Researcher: The target is bacterial translation initiation factor IF-3, and the binder is a helical minibinder.

Target sequence: MAKPTVNVNQAIRAREIRVVGANSEQLGIMPLNEALALAESQQLDLVEVSPTAVPPVCRIMDYGKFKYQQSKKLQEAKKKQSHVVVKEVKLRPKTDEHDLQFKIKHVRRFIEEGNKAKVTLVFRGREITHMEFGVRALERVASEIEDIAVIEMKPKMEGRSMFMIVAPKVKK

Starting binder: DRLIRELIAEVRETQRQIDEAIRAIRNASSPRARQAAANRQRILEVKKFELVQYLILEIEDANQ

The two are predicted to dock like this:
């Protein structure tokens, strides 16, 4: 489908048009200049809604408001779409049990909300020589959430960090 | 895109209804019947315009 140009006000070229009022009332067929004056008197626009009709059909409306309302309709439709956000949770290789459970609780919450979680473990100094602590920590997190999540990306080193990505189990 | 396809189908159906109204104007047996068909055409033309403008926004959004 081509992207049609909408003729508004002075861009309309027909000499005689059929006018629909702001409240959808039939205003009949009239010369273009008369329709323009009528729209102006209401502080509205004359918009050519059907250039191919005989005579062309024009509507008196606030065109700026119309475009705004169409854009808002699209934005609200997009908000109702399912969306997935990746939330990051950071750990250390030697995170104690209390802090680990707190972090796992956050990961579970993110998954239950329909989001993905990036679980990142950051090594400092020579901790990077003991990557087994990082793997163990990430494996523990994975085991604690396997009832509601799947591993989308297995543990992987990225610079000084090890991370995995987990996602909700998909039903449907 | 499924939404785009549904909107295209709705525009096409609306155009079919417009064509039907135009034929009814040509074939009207009375002034009252002609006026009713003309009124339906005008309503459908406004509906088509609104659908097309929304479809254009959807296409532009999908292409970004």
């Amino acid at each position: 489908m081509a992207k049609p140009t909408v003729n508004v006000n002075q861009a309309i070229r027909a000499r005689e048009i059929r006018v629909v009022g702001a409240n959808s009332e039939q205003l009949g067929i009239m010369p273009l200049n008369e329709a323009l004056a009528l729209a102006e008197s209401q502080q509205l626009d004359l918009v050519e809604v059907s250039p191919t009709a005989v005579p062309p059909v024009c509507r008196i409306m606030d065109y700026g408001k119309f475009k705004y309302q169409q854009s808002k309709k699209l934005q609200e439709a997009k908000k109702k779409q399912s969306h997935v956000v990746v939330k990051e949770v950071k750990l250390r290789p030697k995170t104690d049990e209390h802090d680990l459970q707190f972090k796992i609780k956050h990961v579970r919450r993110f998954i239950e909300e329909g989001n993905k979680a990036k679980v990142t473990l950051v090594f400092r100094g020579r901790e990077i020589t003991h990557m087994e602590f990082g793997v163990r920590a990430l494996e523990r997190v994975a085991s604690e959430i396997e009832d509601i999540a799947v591993i989308e990306m297995k543990p992987k080193m990225e610079g000084r960090s090890m991370f995995m990505i987990v996602a909700p189990k998909v039903k449907k | 895109d499924r939404l785009i396809r549904e909107l295209i189908a709705e525009v096409r159906e609306t155009q079919r209804q417009i064509d039907e109204a135009i034929r009814a104007i040509r074939n009207a047996s009375s002034p009252r019947a002609r006026q009713a068909a003309a009124n339906r055409q005008r309503i459908l033309e406004v509906k088509k315009f609104e659908l097309v403008q929304y479809l254009i926004l959807e296409i532009e959004d999908a292409n970004q």

Where does the binder sit?

Modeller: Its second helix lies across target strands bearing Val47, Val49 and Arg59, and against a helical stretch including Phe66, Gln70 and Leu74. All structures and binding outcomes here are computed, not measured.

Researcher: With the starting binder as the current lead, what do tyrosine in place of Arg42, alanine in place of Glu50 and glutamate in place of Leu55 do to the complex?

Modeller: They greatly weaken it in the prediction, leaving no reliable placement. Arg42 originally contacts target Arg18, Val20 and Gln26, Glu50 forms a salt bridge with target Arg59, and Leu55 has no regular partner. Alanine cannot keep that bridge, though any of these mutations could contribute.

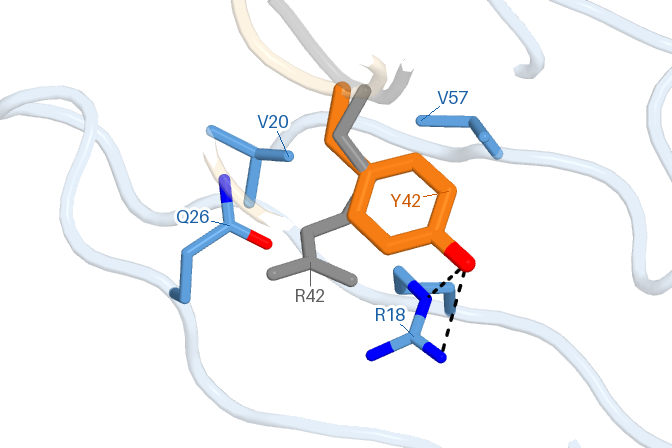
Tyrosine (orange) in place of Arg42 (gray), with target Arg18, Val20 and Gln26 (blue). The close-ups each come from a single predicted structure, whose polar contacts are dashed; the text follows the consensus of the predictions, so the two can differ.

Researcher: Would valine in place of Phe49 loosen the binder's grip?

Modeller: Yes, its predicted grip loosens sharply. Phe49 nestles among target Val6, Val47, Val49 and Phe66. Valine is also hydrophobic, but probably too short to fill that patch.

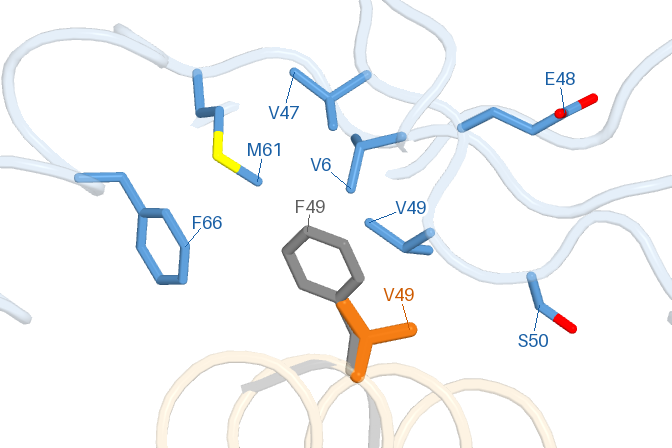
Valine in place of Phe49, overlaid on the earlier pose, with target Val6, Val47, Val49 and Phe66.

Researcher: Does serine in place of Glu50 make a weaker binder?

Modeller: Yes, far weaker, as modelled. Besides pairing with target Arg59, Glu50 rests against target Phe66 and has a backbone hydrogen bond with target Gln70. Serine lacks glutamate's charge and reach, which likely explains the loss.

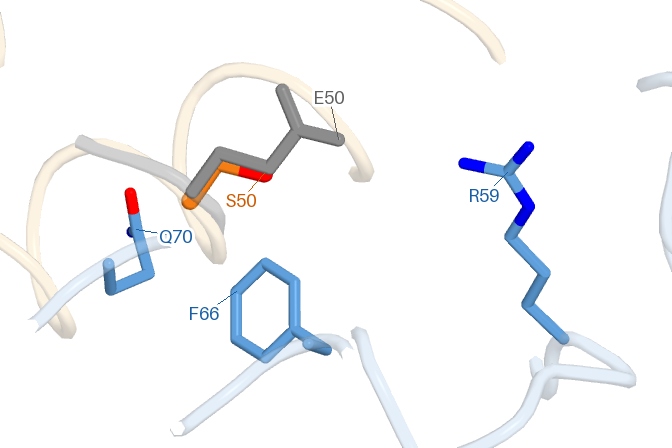
Serine in place of Glu50, overlaid on the earlier pose, with target Arg59, Phe66 and Gln70.

Researcher: Which describes the design with tyrosine in place of Leu55: stronger than the current lead, or weaker?

Modeller: Much weaker, by prediction. Leu55 makes no lasting contact with the target and the variant cannot be placed reliably, so the contacts do not explain this.

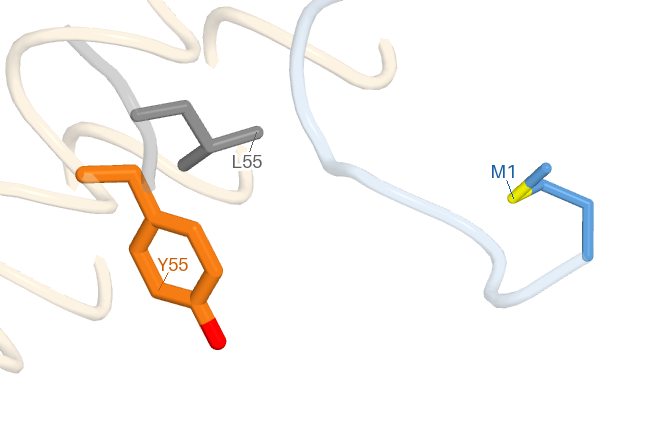
Tyrosine in place of Leu55, with target Met1.

Researcher: With tyrosine in place of Glu45, is binding less or more avid?

Modeller: Far less avid, the prediction says. Glu45 lies against target Ser50 and hydrogen-bonds to it. A bulky ring may be unable to reproduce that geometry.

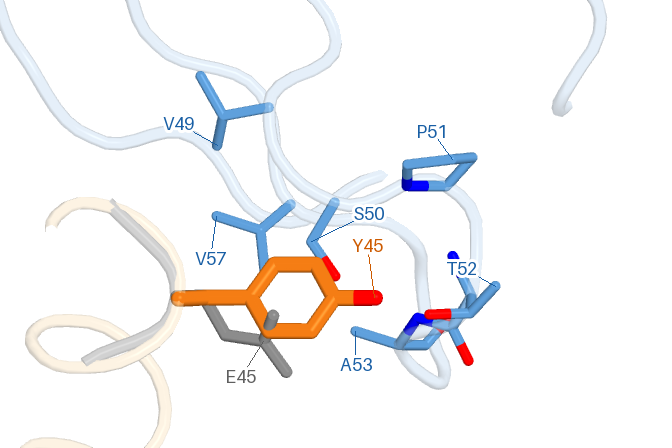
Tyrosine in place of Glu45, overlaid on the earlier pose, with target Ser50, Ala53 and Val57.

Researcher: Does threonine in place of Glu45 give a weaker or stronger partner?

Modeller: A much weaker one, it appears from the model. Threonine can hydrogen-bond but may fall short of target Ser50. Together with tyrosine, it suggests that glutamate's length, flexibility or carboxylate matters here.

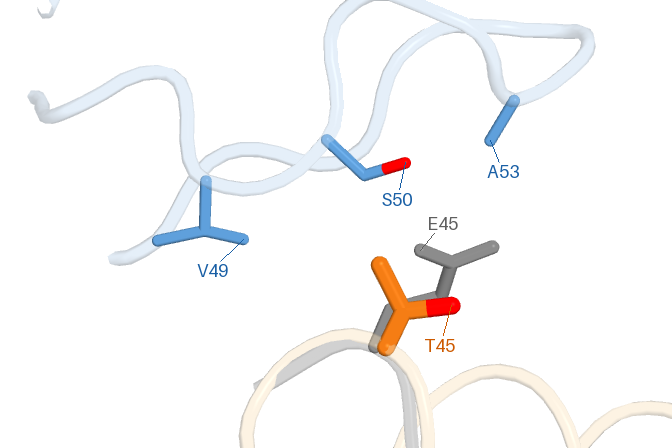
Threonine in place of Glu45, overlaid on the earlier pose, with target Val49, Ser50 and Ala53.

Researcher: What does leucine in place of Val46 do to the strength of the complex?

Modeller: Predicted strength falls steeply. Val46 only grazes target Val49 and Arg59. Leucine might crowd them, but the variant's position is too uncertain to tell.

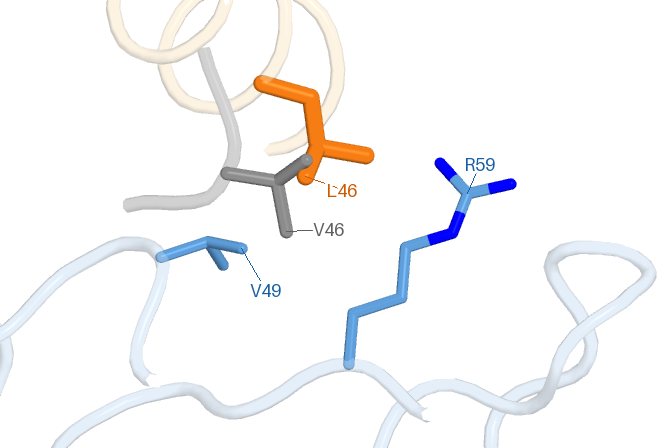
Leucine in place of Val46, with target Val49 and Arg59.

Researcher: Would the binder lose grip with phenylalanine in place of Glu45, tryptophan in place of Phe49 and valine in place of Ile56?

Modeller: Yes, a large loss is expected. Phenylalanine cannot keep the hydrogen bond to target Ser50, tryptophan may overfill the hydrophobic patch, and valine offers less than Ile56 to target Pro4. Their effects cannot be separated.

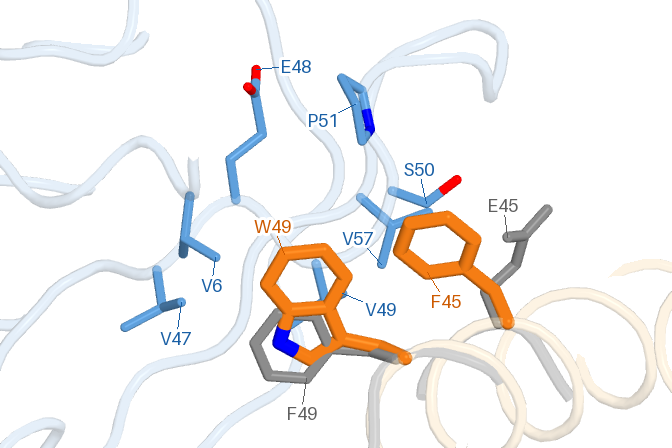
Tryptophan in place of Phe49 and phenylalanine in place of Glu45, overlaid on the earlier pose, with target Val47, Val49 and Ser50.

Researcher: Do tyrosine in place of Asn39, phenylalanine in place of Gln53 and aspartate in place of Glu60 weaken binding?

Modeller: Yes, predicted binding is far weaker. Asn39 hydrogen-bonds to target Gln26, Gln53 leans on target Phe66, and Glu60 brushes target Lys3. The new rings may fit poorly where amides sit, but no single cause is isolated.

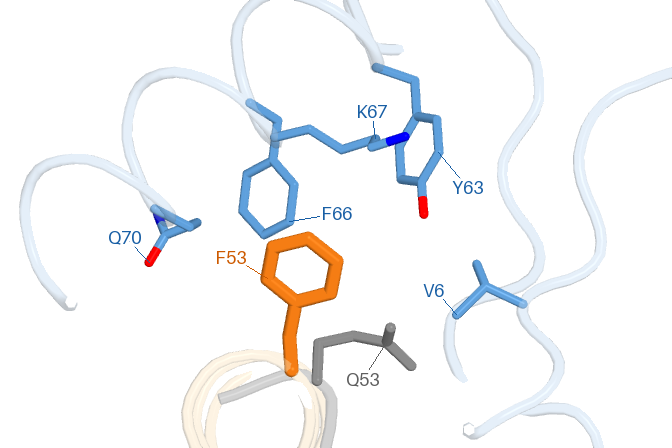
Phenylalanine in place of Gln53, with target Tyr63, Phe66 and Gln70.

Researcher: Is the design with asparagine in place of Tyr54, methionine in place of Leu55 and serine in place of Leu57 stronger or weaker than the current lead?

Modeller: Much weaker, as computed. Tyr54 covers target Lys73 and Leu74, and Leu57 meets target Gln70, while Leu55 lacks a steady partner. Smaller polar residues at 54 and 57 plausibly give up packing along the target helix.

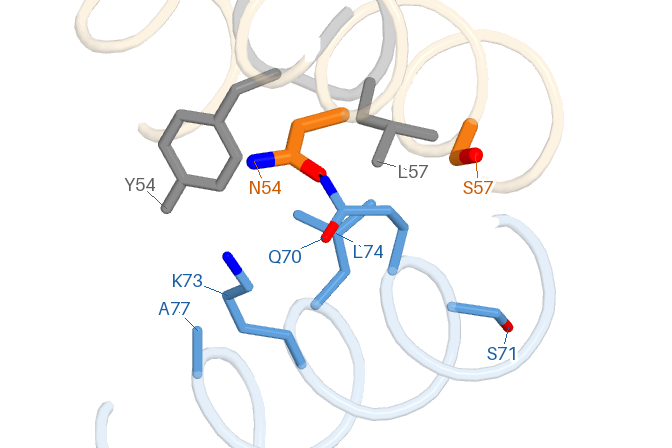
Asparagine in place of Tyr54 and serine in place of Leu57, with target Gln70, Lys73 and Leu74.

Researcher: With alanine in place of Glu58, does the design bind less or more avidly?

Modeller: Far more avidly, by prediction, and it becomes the current lead. Glu58 presses against target Leu74, whereas alanine hardly reaches it, and binder Asn39 loses its hydrogen bond to target Gln26. These contacts do not explain the gain. Perhaps holding a carboxylate beside leucine, partly away from water, is costly.

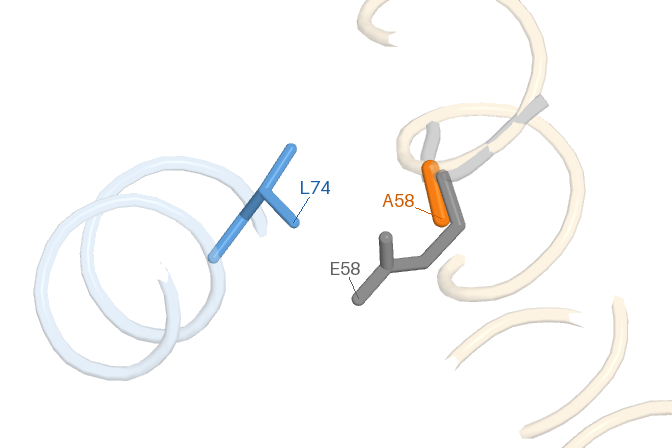
Alanine in place of Glu58, with target Leu74.

Researcher: Keeping Ala58, do serine in place of Glu6, glutamine in place of Glu45 and leucine in place of Phe49 give a weaker or stronger partner?

Modeller: A far weaker one in the model. Glu6, on the binder's first helix, has no regular target contact. Glutamine removes the charge beside target Ser50, and leucine may fill the hydrophobic patch less well than a ring. Their shares are unknown.

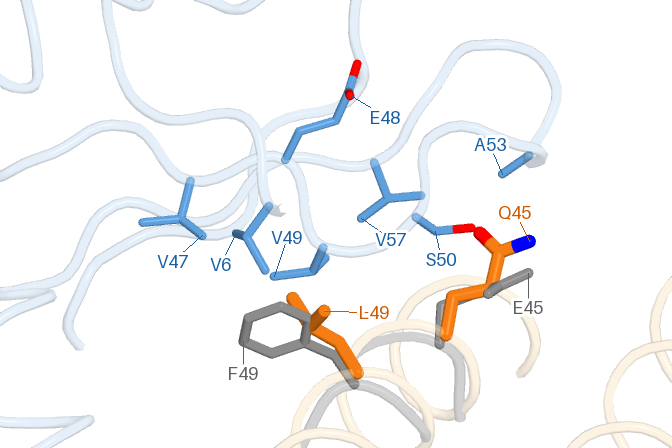
Leucine in place of Phe49 and glutamine in place of Glu45, overlaid on the earlier pose, with target Val47, Val49 and Ser50.

Researcher: What does valine in place of Gln53 do to the complex?

Modeller: It is predicted to weaken it. Valine keeps the contact with target Phe66 and adds target Gln70, but the binder shifts. Its Ile8, Phe49 and Leu55 pick up target Met1, Met61 and Pro4, respectively, while its Arg42 leaves target Arg18 and Gln26 and its Glu50 loses the bridge to target Arg59. Those losses seem to outweigh the added packing.

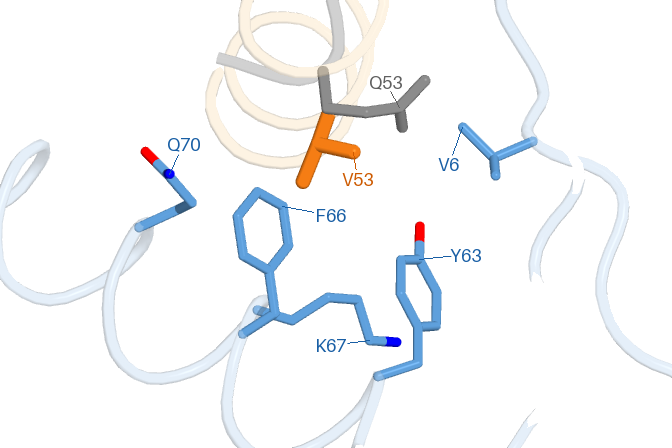
Valine in place of Gln53, with target Phe66 and Gln70.

Researcher: Would aspartate in place of Glu45, lysine in place of Glu50 and phenylalanine in place of Ile56 loosen the grip?

Modeller: Yes, the modelled grip is much looser. Lysine would put a positive charge where Glu50 pairs with target Arg59. Aspartate shortens the reach toward target Ser50, and phenylalanine adds bulk by target Pro4. Each could contribute.

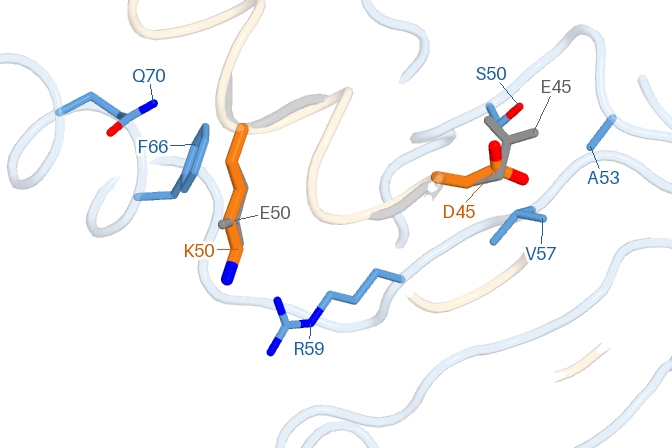
Lysine in place of Glu50 and aspartate in place of Glu45, overlaid on the earlier pose, with target Ser50 and Arg59.

Researcher: Do methionine in place of Gln35, serine in place of Phe49 and glutamine in place of Tyr54 make a weaker binder?

Modeller: Yes, computed binding drops greatly. Gln35 has no consistent target partner, but the two rings cover the hydrophobic patch and target Lys73 and Leu74. Losing that aromatic surface is a likely cause.

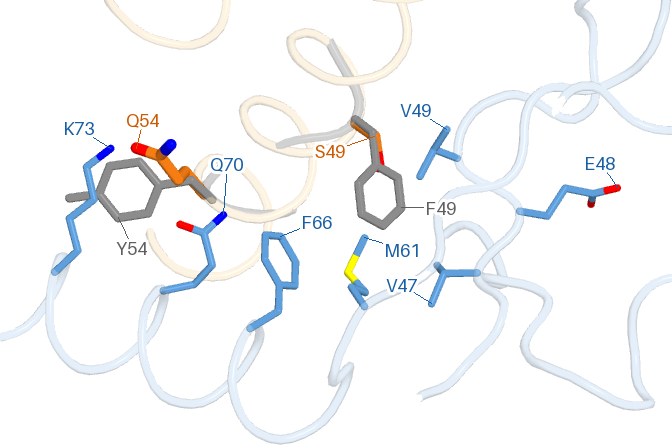
Serine in place of Phe49 and glutamine in place of Tyr54, overlaid on the earlier pose, with target Val49, Phe66 and Lys73.

Researcher: Which describes the design with tyrosine in place of Glu50, tryptophan in place of Ile59 and glutamate in place of Asp61: stronger or weaker?

Modeller: Far weaker, as predicted. Tyrosine cannot form the salt bridge to target Arg59. Asp61 touches target Leu74 and pairs with target Lys78, an arrangement a longer acid might disturb. Ile59 makes no steady target contact, and the blame cannot be apportioned.

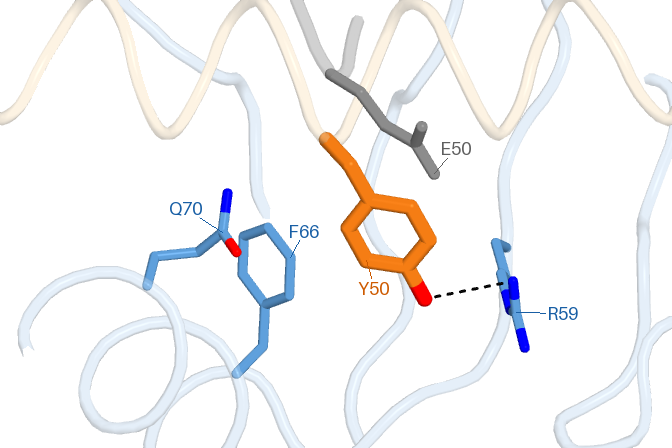
Tyrosine in place of Glu50, with target Arg59, Phe66 and Gln70.

Researcher: With glutamate in place of Arg2, alanine in place of Arg42 and valine in place of Ala58, is binding less or more avid?

Modeller: Much more avid in the prediction, making this the current lead. Position 2 still lacks a regular target partner, and Val58, like alanine, just skims target Leu74. Ala42 keeps contact with target Arg18 but gives up target Gln26, which binder Asn39 now meets through packing and a backbone hydrogen bond. Binder Glu45 also gains target Val57. Removing a large positive side chain near target Arg18 may ease repulsion and crowding, though no mutation can be credited alone.

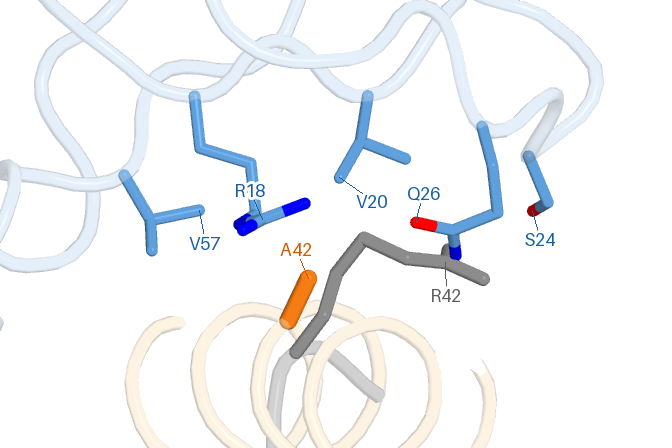
Alanine in place of Arg42, with target Arg18, Val20 and Gln26.

Researcher: On that background, do arginine in place of Tyr54, valine in place of Leu57 and asparagine in place of Glu60 give a weaker or stronger partner?

Modeller: Weaker, the model suggests. Tyr54 lies along target Gln70, Lys73 and Leu74, whereas arginine loses that packing and brings a like charge near that lysine. Position 57 trades target Gln70 for Leu74. Asparagine forfeits the salt bridge that the current lead's Glu60 makes with target Lys3, and binder Glu50 loses its backbone hydrogen bond with target Gln70. Poorer packing and charge matching may both count.

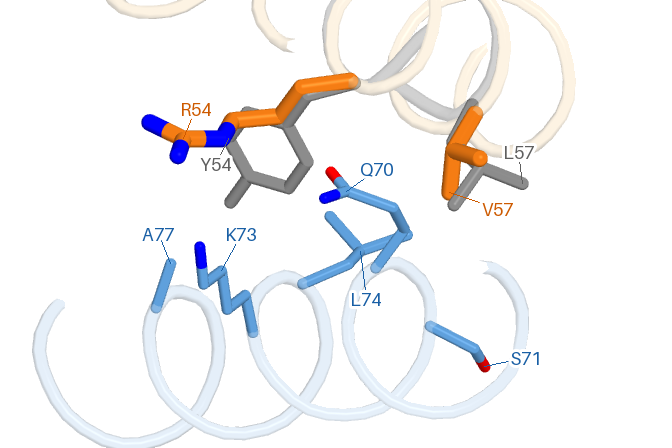
Arginine in place of Tyr54 and valine in place of Leu57, with target Gln70, Lys73 and Leu74.

Researcher: Which design is best overall?

Modeller: The one with glutamate in place of Arg2, alanine in place of Arg42 and valine in place of the original Glu58. It is predicted to bind far better than the start, with a confidently modelled interface.

Its sequence: DELIRELIAEVRETQRQIDEAIRAIRNASSPRARQAAANRQAILEVKKFELVQYLILVIEDANQ

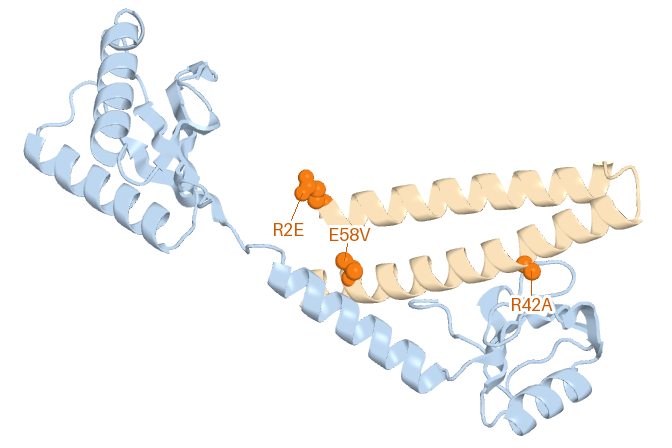
The final complex, with the target pale blue, the binder pale orange and side chains that differ from the start as orange spheres.

Researcher: What does this target want from a binder?

Modeller: The predictions favor phenylalanine at binder position 49 against target Val6, Val47, Val49, Met61 and Phe66, with glutamate at 50 for target Arg59 and at 45 for target Ser50. Single mutations also support keeping binder Val46, Gln53 and Leu55. Evidence from combined mutations is less direct, but points to binder Tyr54 and Leu57 along the target helix, acids at 60 and 61 for target Lys3 and Lys78, and a small neutral residue at 42 beside target Arg18. At 58, a small nonpolar side chain is favored over glutamate. The predictions argue against shrinking the ring at 49, replacing the glutamates at 45 or 50, enlarging 46, or setting positive charges beside the target's arginines and lysines.